Minibinder variants against a DUF866 domain-containing protein

The target is a DUF866 domain-containing protein from Neoptera.

Target sequence: MVKVALWITCRLDNIEELKPSGSEFRWCLKFICCNCSNKSEKWNYISLDESVPLQRGSGVSNFVCKCKFCQRENSVTIIEDSIKSFTEDDQGKFKSIVVFDCRGVEPDNFSAGEGWIAKAVNGGKEFTDVDLSEGEWEDYCDKIMEPVGIYEFQHMFQRVK

Starting binder sequence: QSQAEQFIKFGVRIVYYALRQSVEEAEQKLRQNEQYLVPELWRILLAETKRAKRAGEKEYYQAAKKVLRVTARLLKEVKRRRQKQHQHNQ

Predicted structure:
């Protein structure tokens, strides 16, 4: 059982906060099996809105899978209280924005995708369903009469003690 | 010709110039035509960039993105210069 944090960094232009939309946000991940090192071939979408019973034990998880090579049952649970925004103060460094409780697998890759919320500075507009699939996003905020954008989106994983 | 049509034609022409020549030469054309360096041009370029992405026009889309970012930088430069000139005239 391993807790793994997803850390992100990006450059914000006239954006004060970037965050996932809510419980429906789909964390798009690839995994590596801790038993046999087999890497998943497809993207897996995990959200707080999913609840899957474990075959062993009495718990639930947000995602359950079986390694197709070694047949081990694996699970991933989103630690809801670990979900954080990336803000202006976080620029120039990585910030942990979510922690996954992983059993039998670890995250191998992340795709940012759609479903982000970006809040413009100075009481500006809140942009919903922001798409970071290309690692960047741009729009115009009429309320502050300025361009807004998110650029150079990068991620990394780090185990949590 | 309406002002809006003039800005649209100019914006599209600059994107084509960046696509056919270079972003650097497109920037030179923007600097030579400061009457167009206002927020309306940037909004038009943003709309054109989004249209091109949706339509799958990959090369045009990439050129439009580069022009969009150059135009944002130039808008900041022109705004700063105009503020300094106002201060000297006070």
């Amino acid at each position: 059982m391993v807790k793994v944090a997803l850390w992100i960094t990006c450059r914000l232009d006239n954006i004060e906060e970037l965050k996932p939309s809510g419980s429906e946000f789909r964390w798009c991940l690839k995994f590596i099996c801790c038993n046999c090192s087999n890497k998943s071939e497809k993207w897996n979408y995990i959200s707080l809105d999913e609840s899957v019973p474990l075959q062993r034990g009495s718990g639930v998880s947000n995602f359950v899978c079986k390694c197709k090579f070694c047949q081990r049952e694996n699970s991933v649970t989103i630690i809801e209280d670990s979900i954080k925004s990336f803000t202006e103060d976080d620029q120039g460094k990585f910030k942990s924005i979510v922690v996954f409780d992983c059993r039998g697998v670890e995250p191998d890759n992340f795709s940012a995708g759609e479903g982000w919320i970006a809040k413009a500075v100075n009481g500006g507009k809140e942009f919903t369903d922001v798409d970071l699939s290309e690692g960047e996003w741009e729009d115009y905020c009429d309320k502050i009469m300025e361009p807004v954008g998110i650029y150079e989106f990068q991620h990394m994983f780090q185990r949590v003690k | 010709q309406s002002q809006a049509e003039q800005f649209i034609k100019f914006g599209v022409r600059i994107v084509y110039y960046a696509l056919r020549q270079s972003v650097e030469e497109a920037e030179q054309k923007l600097r030579q035509n400061e009457q167009y360096l206002v927020p309306e041009l940037w909004r038009i370029l943003l709309a054109e960039t989004k249209r091109a992405k949706r339509a799958g026009e990959k090369e045009y889309y990439q050129a439009a993105k580069k022009v969009l970012r150059v135009t944002a930088r130039l808008l900041k430069e022109v705004k700063r210069r105009r503020q300094k000139q106002h201060q000297h005239n006070q």

All structures and binding outcomes here are computed predictions, and none has been tested by experiment.

1. With the binder mutations Arg43→Ile/Lys50→Arg, predicted affinity rises sharply. In helix 3, Ile43 gives up a salt bridge to target Asp142 but still lies against target Tyr140. Arg50 keeps the bridge to target Asp139 and adds a hydrogen bond to the Glu138 backbone. A nonpolar neighbor may suit the aromatic ring, and arginine offers more donors than lysine, but their contributions cannot be separated. This variant becomes the parent, the base for further mutations.

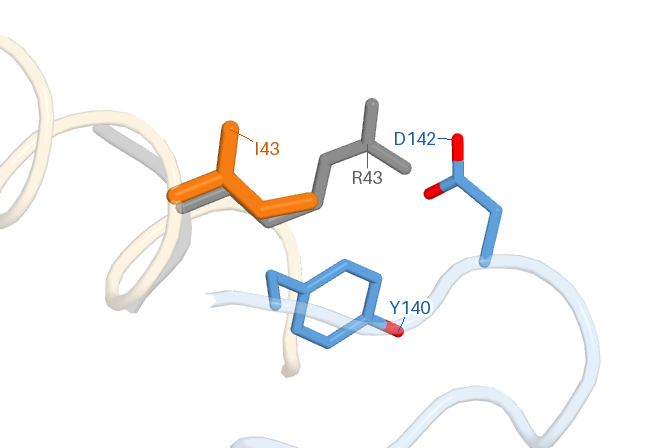
Arg43→Ile near target Tyr140 and Asp142, with the old side chain gray, the new one orange and target residues blue. Each close-up shows one of several predicted models, with close polar atoms joined by dashes; a bond that most other predictions lack is treated as absent in the text.

2. Trp42→Leu/Arg69→Lys makes predicted binding weaker, and the parent stays. Leu42 in helix 3 touches target Tyr140 and Pro147 but, unlike tryptophan, misses Glu138. Lys69 in helix 4 preserves the salt bridge to target Glu136 and the contact with Tyr151. Losing the broad ring at 42 is a plausible cause, though this round does not isolate it.

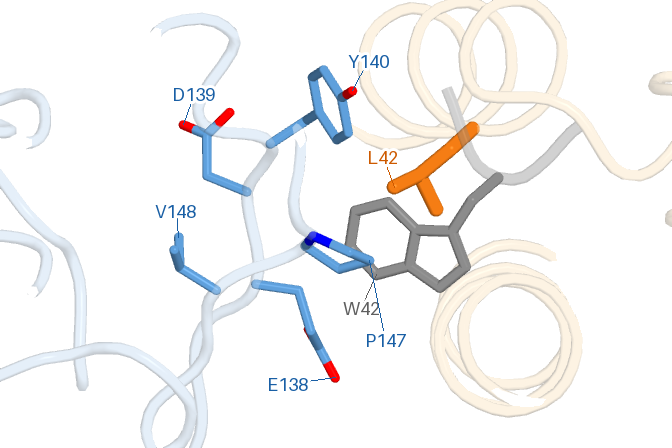
Trp42→Leu beside target Glu138, Tyr140 and Pro147.

3. For Ile43→Trp/Lys79→Arg, predicted affinity falls steeply. In the parent, which is retained, Ile43 meets target Tyr140, and Lys79 in helix 4 pairs with target Glu146. The variant cannot be placed reliably on the target, so crowding by tryptophan is only a conjecture.

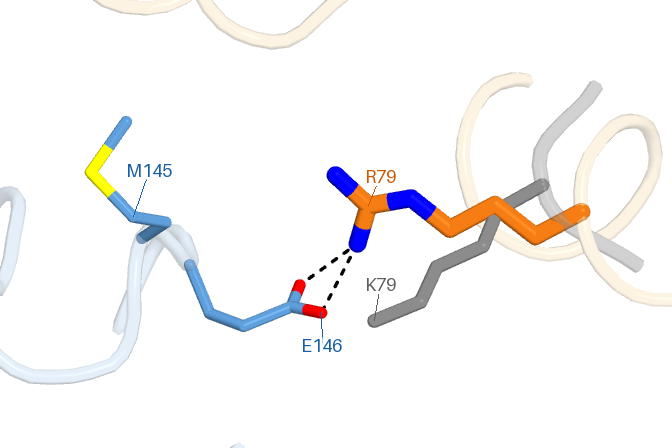
Lys79→Arg with target Met145 and Glu146.

4. Leu75→Tyr/Lys76→Arg gives stronger predicted binding, and both helix 4 mutations are carried forward. Leu75 only grazes target Pro147, whereas Tyr75 rests against it, and Arg76 maintains the salt bridge to target Asp13. Aromatic faces associate well with proline rings, which may account for the gain.

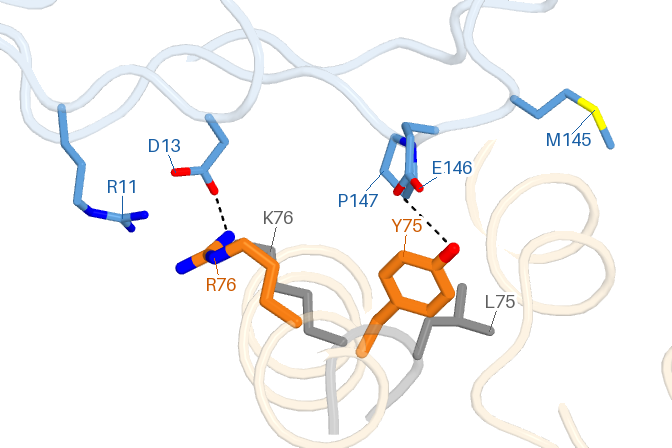
Leu75→Tyr/Lys76→Arg near target Asp13, Glu146 and Pro147.

5. After Pro39→Tyr/Lys79→His, predicted binding is much weaker. The parent, which stands, sets Pro39 of helix 3 against target Tyr140 and bridges Lys79 to target Glu146. Tyrosine needs more room and histidine is mostly uncharged, so either could interfere, but no dependable bound structure emerges to show how.

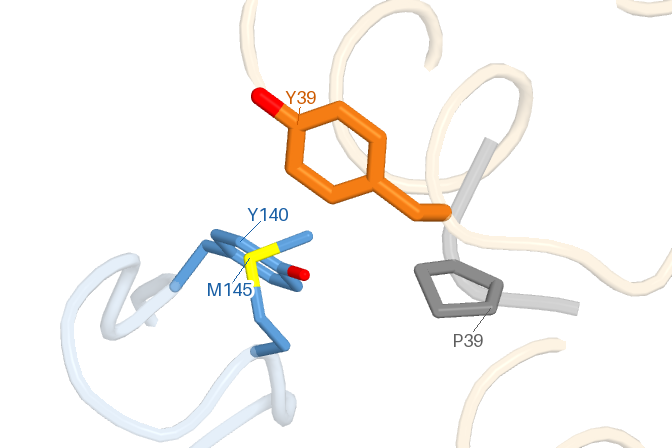
Pro39→Tyr beside target Tyr140 and Met145.

6. Ile43→Val/Arg50→Leu brings a large fall in predicted affinity and is dropped. Valine shortens the side chain facing target Tyr140, while leucine cannot reproduce arginine's bonds to target Asp139 and the Glu138 backbone. The variant's placement is uncertain, so these losses are inferred from chemistry.

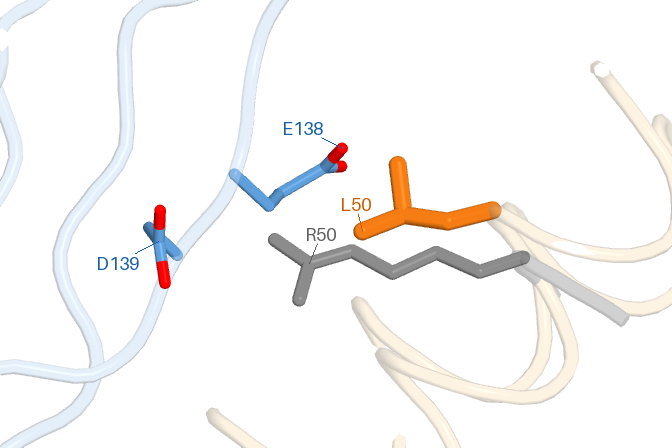
Arg50→Leu with target Glu138 and Asp139.

7. With Trp42→Tyr alone, predicted affinity rises, giving a new parent. Tyrosine stays against target Tyr140 and Pro147 but loses tryptophan's contact with Glu138 and its hydrogen bond to the Asp139 backbone. These local changes do not explain the gain. Elsewhere, binder Arg69 bridges to target Glu138, binder Ala72 meets target Pro147, and binder Tyr75 bonds to the target's Met145 backbone, suggesting that the smaller ring lets helix 4 settle better.

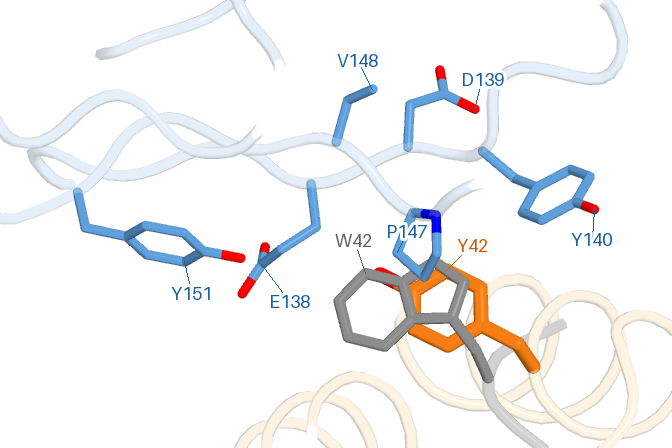
Trp42→Tyr among target Glu138, Asp139, Tyr140 and Pro147.

8. Arg76→His/Lys79→Trp leaves predicted binding far weaker, so neither is kept. Arg76 bridges to target Asp13 and Glu146 and bonds to the Pro147 backbone, while His76 merely brushes Glu146. Trp79 leans on target Met145, replacing lysine's hydrogen bond to that backbone and its bridge to Glu146. Removing positive charge from this acidic patch probably costs more than a new bridge from binder Arg80 to target Glu146 recovers.

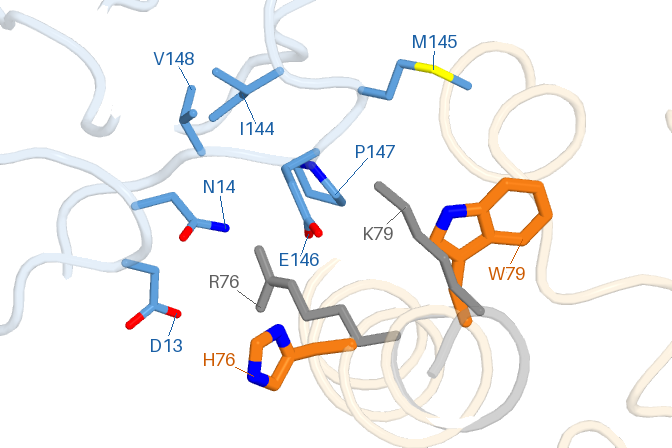
Arg76→His/Lys79→Trp near target Asp13, Met145, Glu146 and Pro147.

9. Under Pro39→Ile/Arg50→Leu, predicted affinity falls sharply, and the parent remains. Ile39 extends proline's contact with target Tyr140 to Glu146 and Pro147. Leu50, however, finds no lasting partner in place of target Glu138 and Asp139, and several helix 4 contacts lapse. Added packing apparently fails to offset the lost polar bonds.

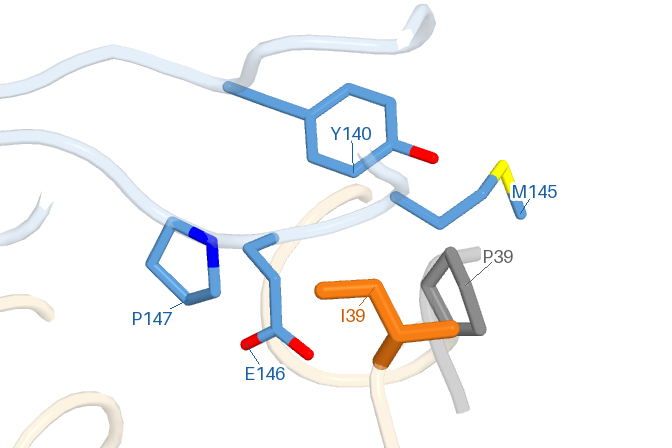
Pro39→Ile with target Tyr140, Glu146 and Pro147.

10. The pair Tyr42→Asn/Arg50→Lys yields much weaker predicted binding and is set aside. Asparagine has no ring to lay against target Tyr140 and Pro147, and lysine may struggle to hold both target Asp139 and the Glu138 backbone. Without a trustworthy model of the complex, both explanations remain tentative.

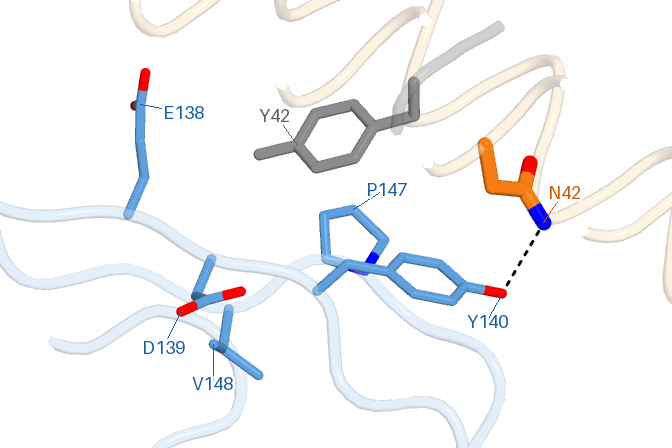
Tyr42→Asn beside target Glu138, Tyr140 and Pro147.

11. Arg69→Lys/Arg76→Lys leaves predicted affinity essentially unchanged, and the parent is kept. Lys69 holds target Glu136 and Tyr151 but loses the bridge to Glu138. Lys76 holds target Asp13 but releases Glu146 and Pro147, while binder Tyr42 gains a bond to the target's Asp139 backbone. Preserving charge at these sites may matter more than preserving every contact.

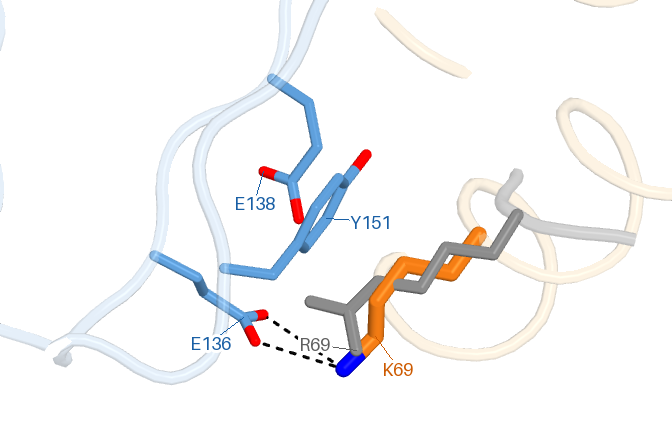
Arg69→Lys near target Glu136, Glu138 and Tyr151.

12. With Leu46→Tyr/Lys53→Arg, both in helix 3, predicted binding is far weaker, and the parent continues. Its Leu46 lies across target Glu138 and Asp139, and its Lys53 pairs with target Glu134. Since arginine conserves charge, tyrosine's bulk is the likelier obstacle, but the variant has no well-defined bound arrangement to confirm this.

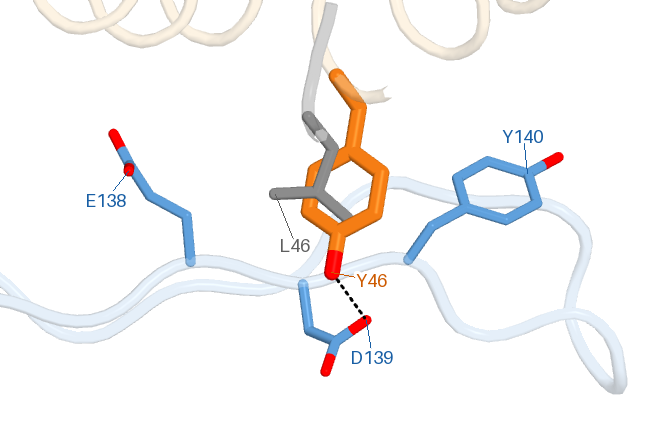
Leu46→Tyr with target Glu138, Asp139 and Tyr140.

13. Arg69→Lys/Ala72→Lys makes predicted affinity rise, and the variant becomes the parent. Ala72 in helix 4 touches only target Pro147, whereas Lys72 also forms a salt bridge to target Asp13 and a hydrogen bond to Tyr151. Lys69 keeps arginine's target partners, Glu136, Glu138 and Tyr151. The longer, charged side chain at 72 plausibly outweighs the loss of hydrogen bonds to the target's Met145 backbone, although it is not tested alone.

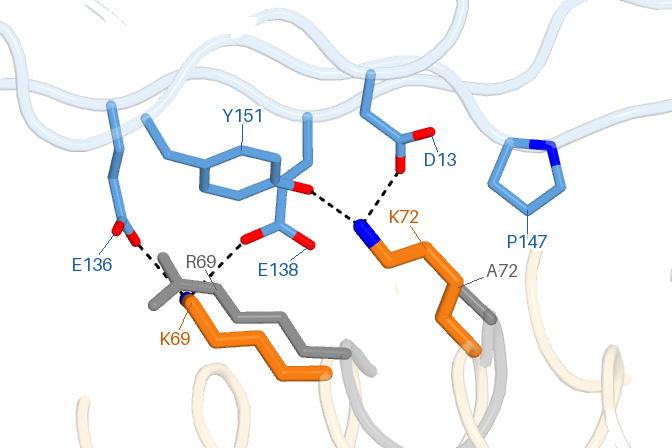
Arg69→Lys/Ala72→Lys among target Asp13, Glu136, Glu138, Pro147 and Tyr151.

14. For Arg50→Tyr/Lys72→Ile, the fall in predicted affinity is large, and neither is adopted. Tyr50 still bonds to the target's Glu138 backbone but cannot form the salt bridge to Asp139. Ile72 stays on target Pro147 while losing Asp13 and Tyr151. Both mutations remove a positive charge facing a carboxylate, a likely source of the decline.

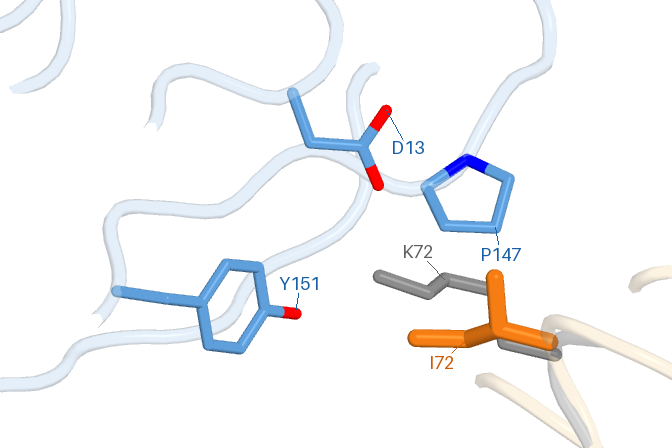
Lys72→Ile beside target Asp13, Pro147 and Tyr151.

15. Tyr42→Val/Arg50→Lys results in much weaker predicted binding, leaving the parent in place. Tyr42 hydrogen-bonds to target Glu138 and covers Tyr140 and Pro147, which valine scarcely reaches. Lys50 only skims target Glu138, without arginine's backbone bond or bridge to Asp139. Binder Tyr61 also loses target Glu134. The shorter side chains seem unable to span the gap together.

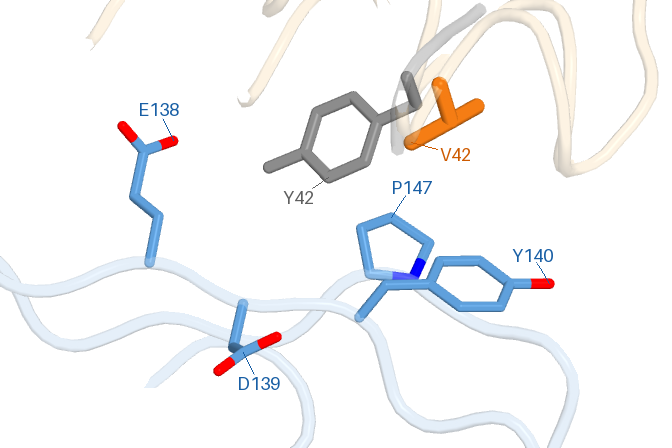
Tyr42→Val with target Glu138, Asp139, Tyr140 and Pro147.

The best design overall comes from round 13, with far stronger predicted binding than the start. It carries Trp42→Tyr/Arg43→Ile/Lys50→Arg/Arg69→Lys/Ala72→Lys/Leu75→Tyr/Lys76→Arg.

Final sequence: QSQAEQFIKFGVRIVYYALRQSVEEAEQKLRQNEQYLVPELYIILLAETRRAKRAGEKEYYQAAKKVLKVTKRLYREVKRRRQKQHQHNQ

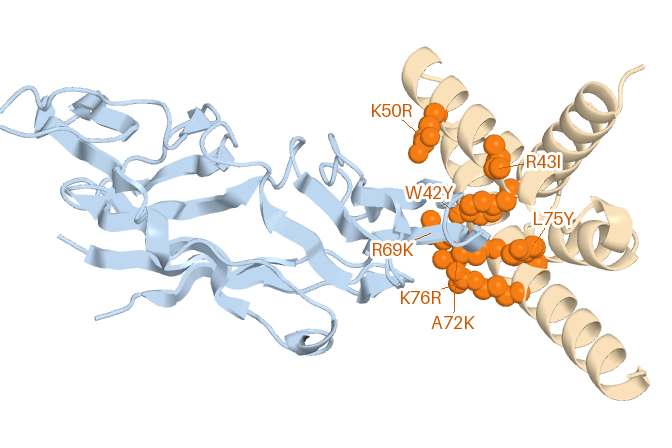
The final complex, with the target pale blue, the binder pale orange and side chains that differ from the start as orange spheres.

Against this target, the predictions favor close packing on its Tyr140 and Pro147, surrounded by positive charges that meet its acidic residues. Binder helices 3 and 4 supply the packing through Pro39, Tyr42, Ile43, Leu46 and Tyr75, with Leu68 against target Glu138. Tyrosine over tryptophan at 42 is the only preference tested alone, and the others rest on paired mutations.

Among the binder's charges, the predictions favor arginine at 50 for target Asp139 and the Glu138 backbone, and lysine at 72 for target Asp13 and Tyr151. Positions 69 and 76 appear to accept either lysine or arginine. Binder Lys53, Tyr61 and Lys65 engage target Glu134, while binder Lys79 pairs with target Glu146.

The changes to avoid are those that accompany weaker predicted binding: smaller, nonaromatic residues at 42, bulky aromatics at 39, 43 or 46, any tested replacement of Arg50 or Lys79, even one that conserves charge, and loss of positive charge at 72 or 76.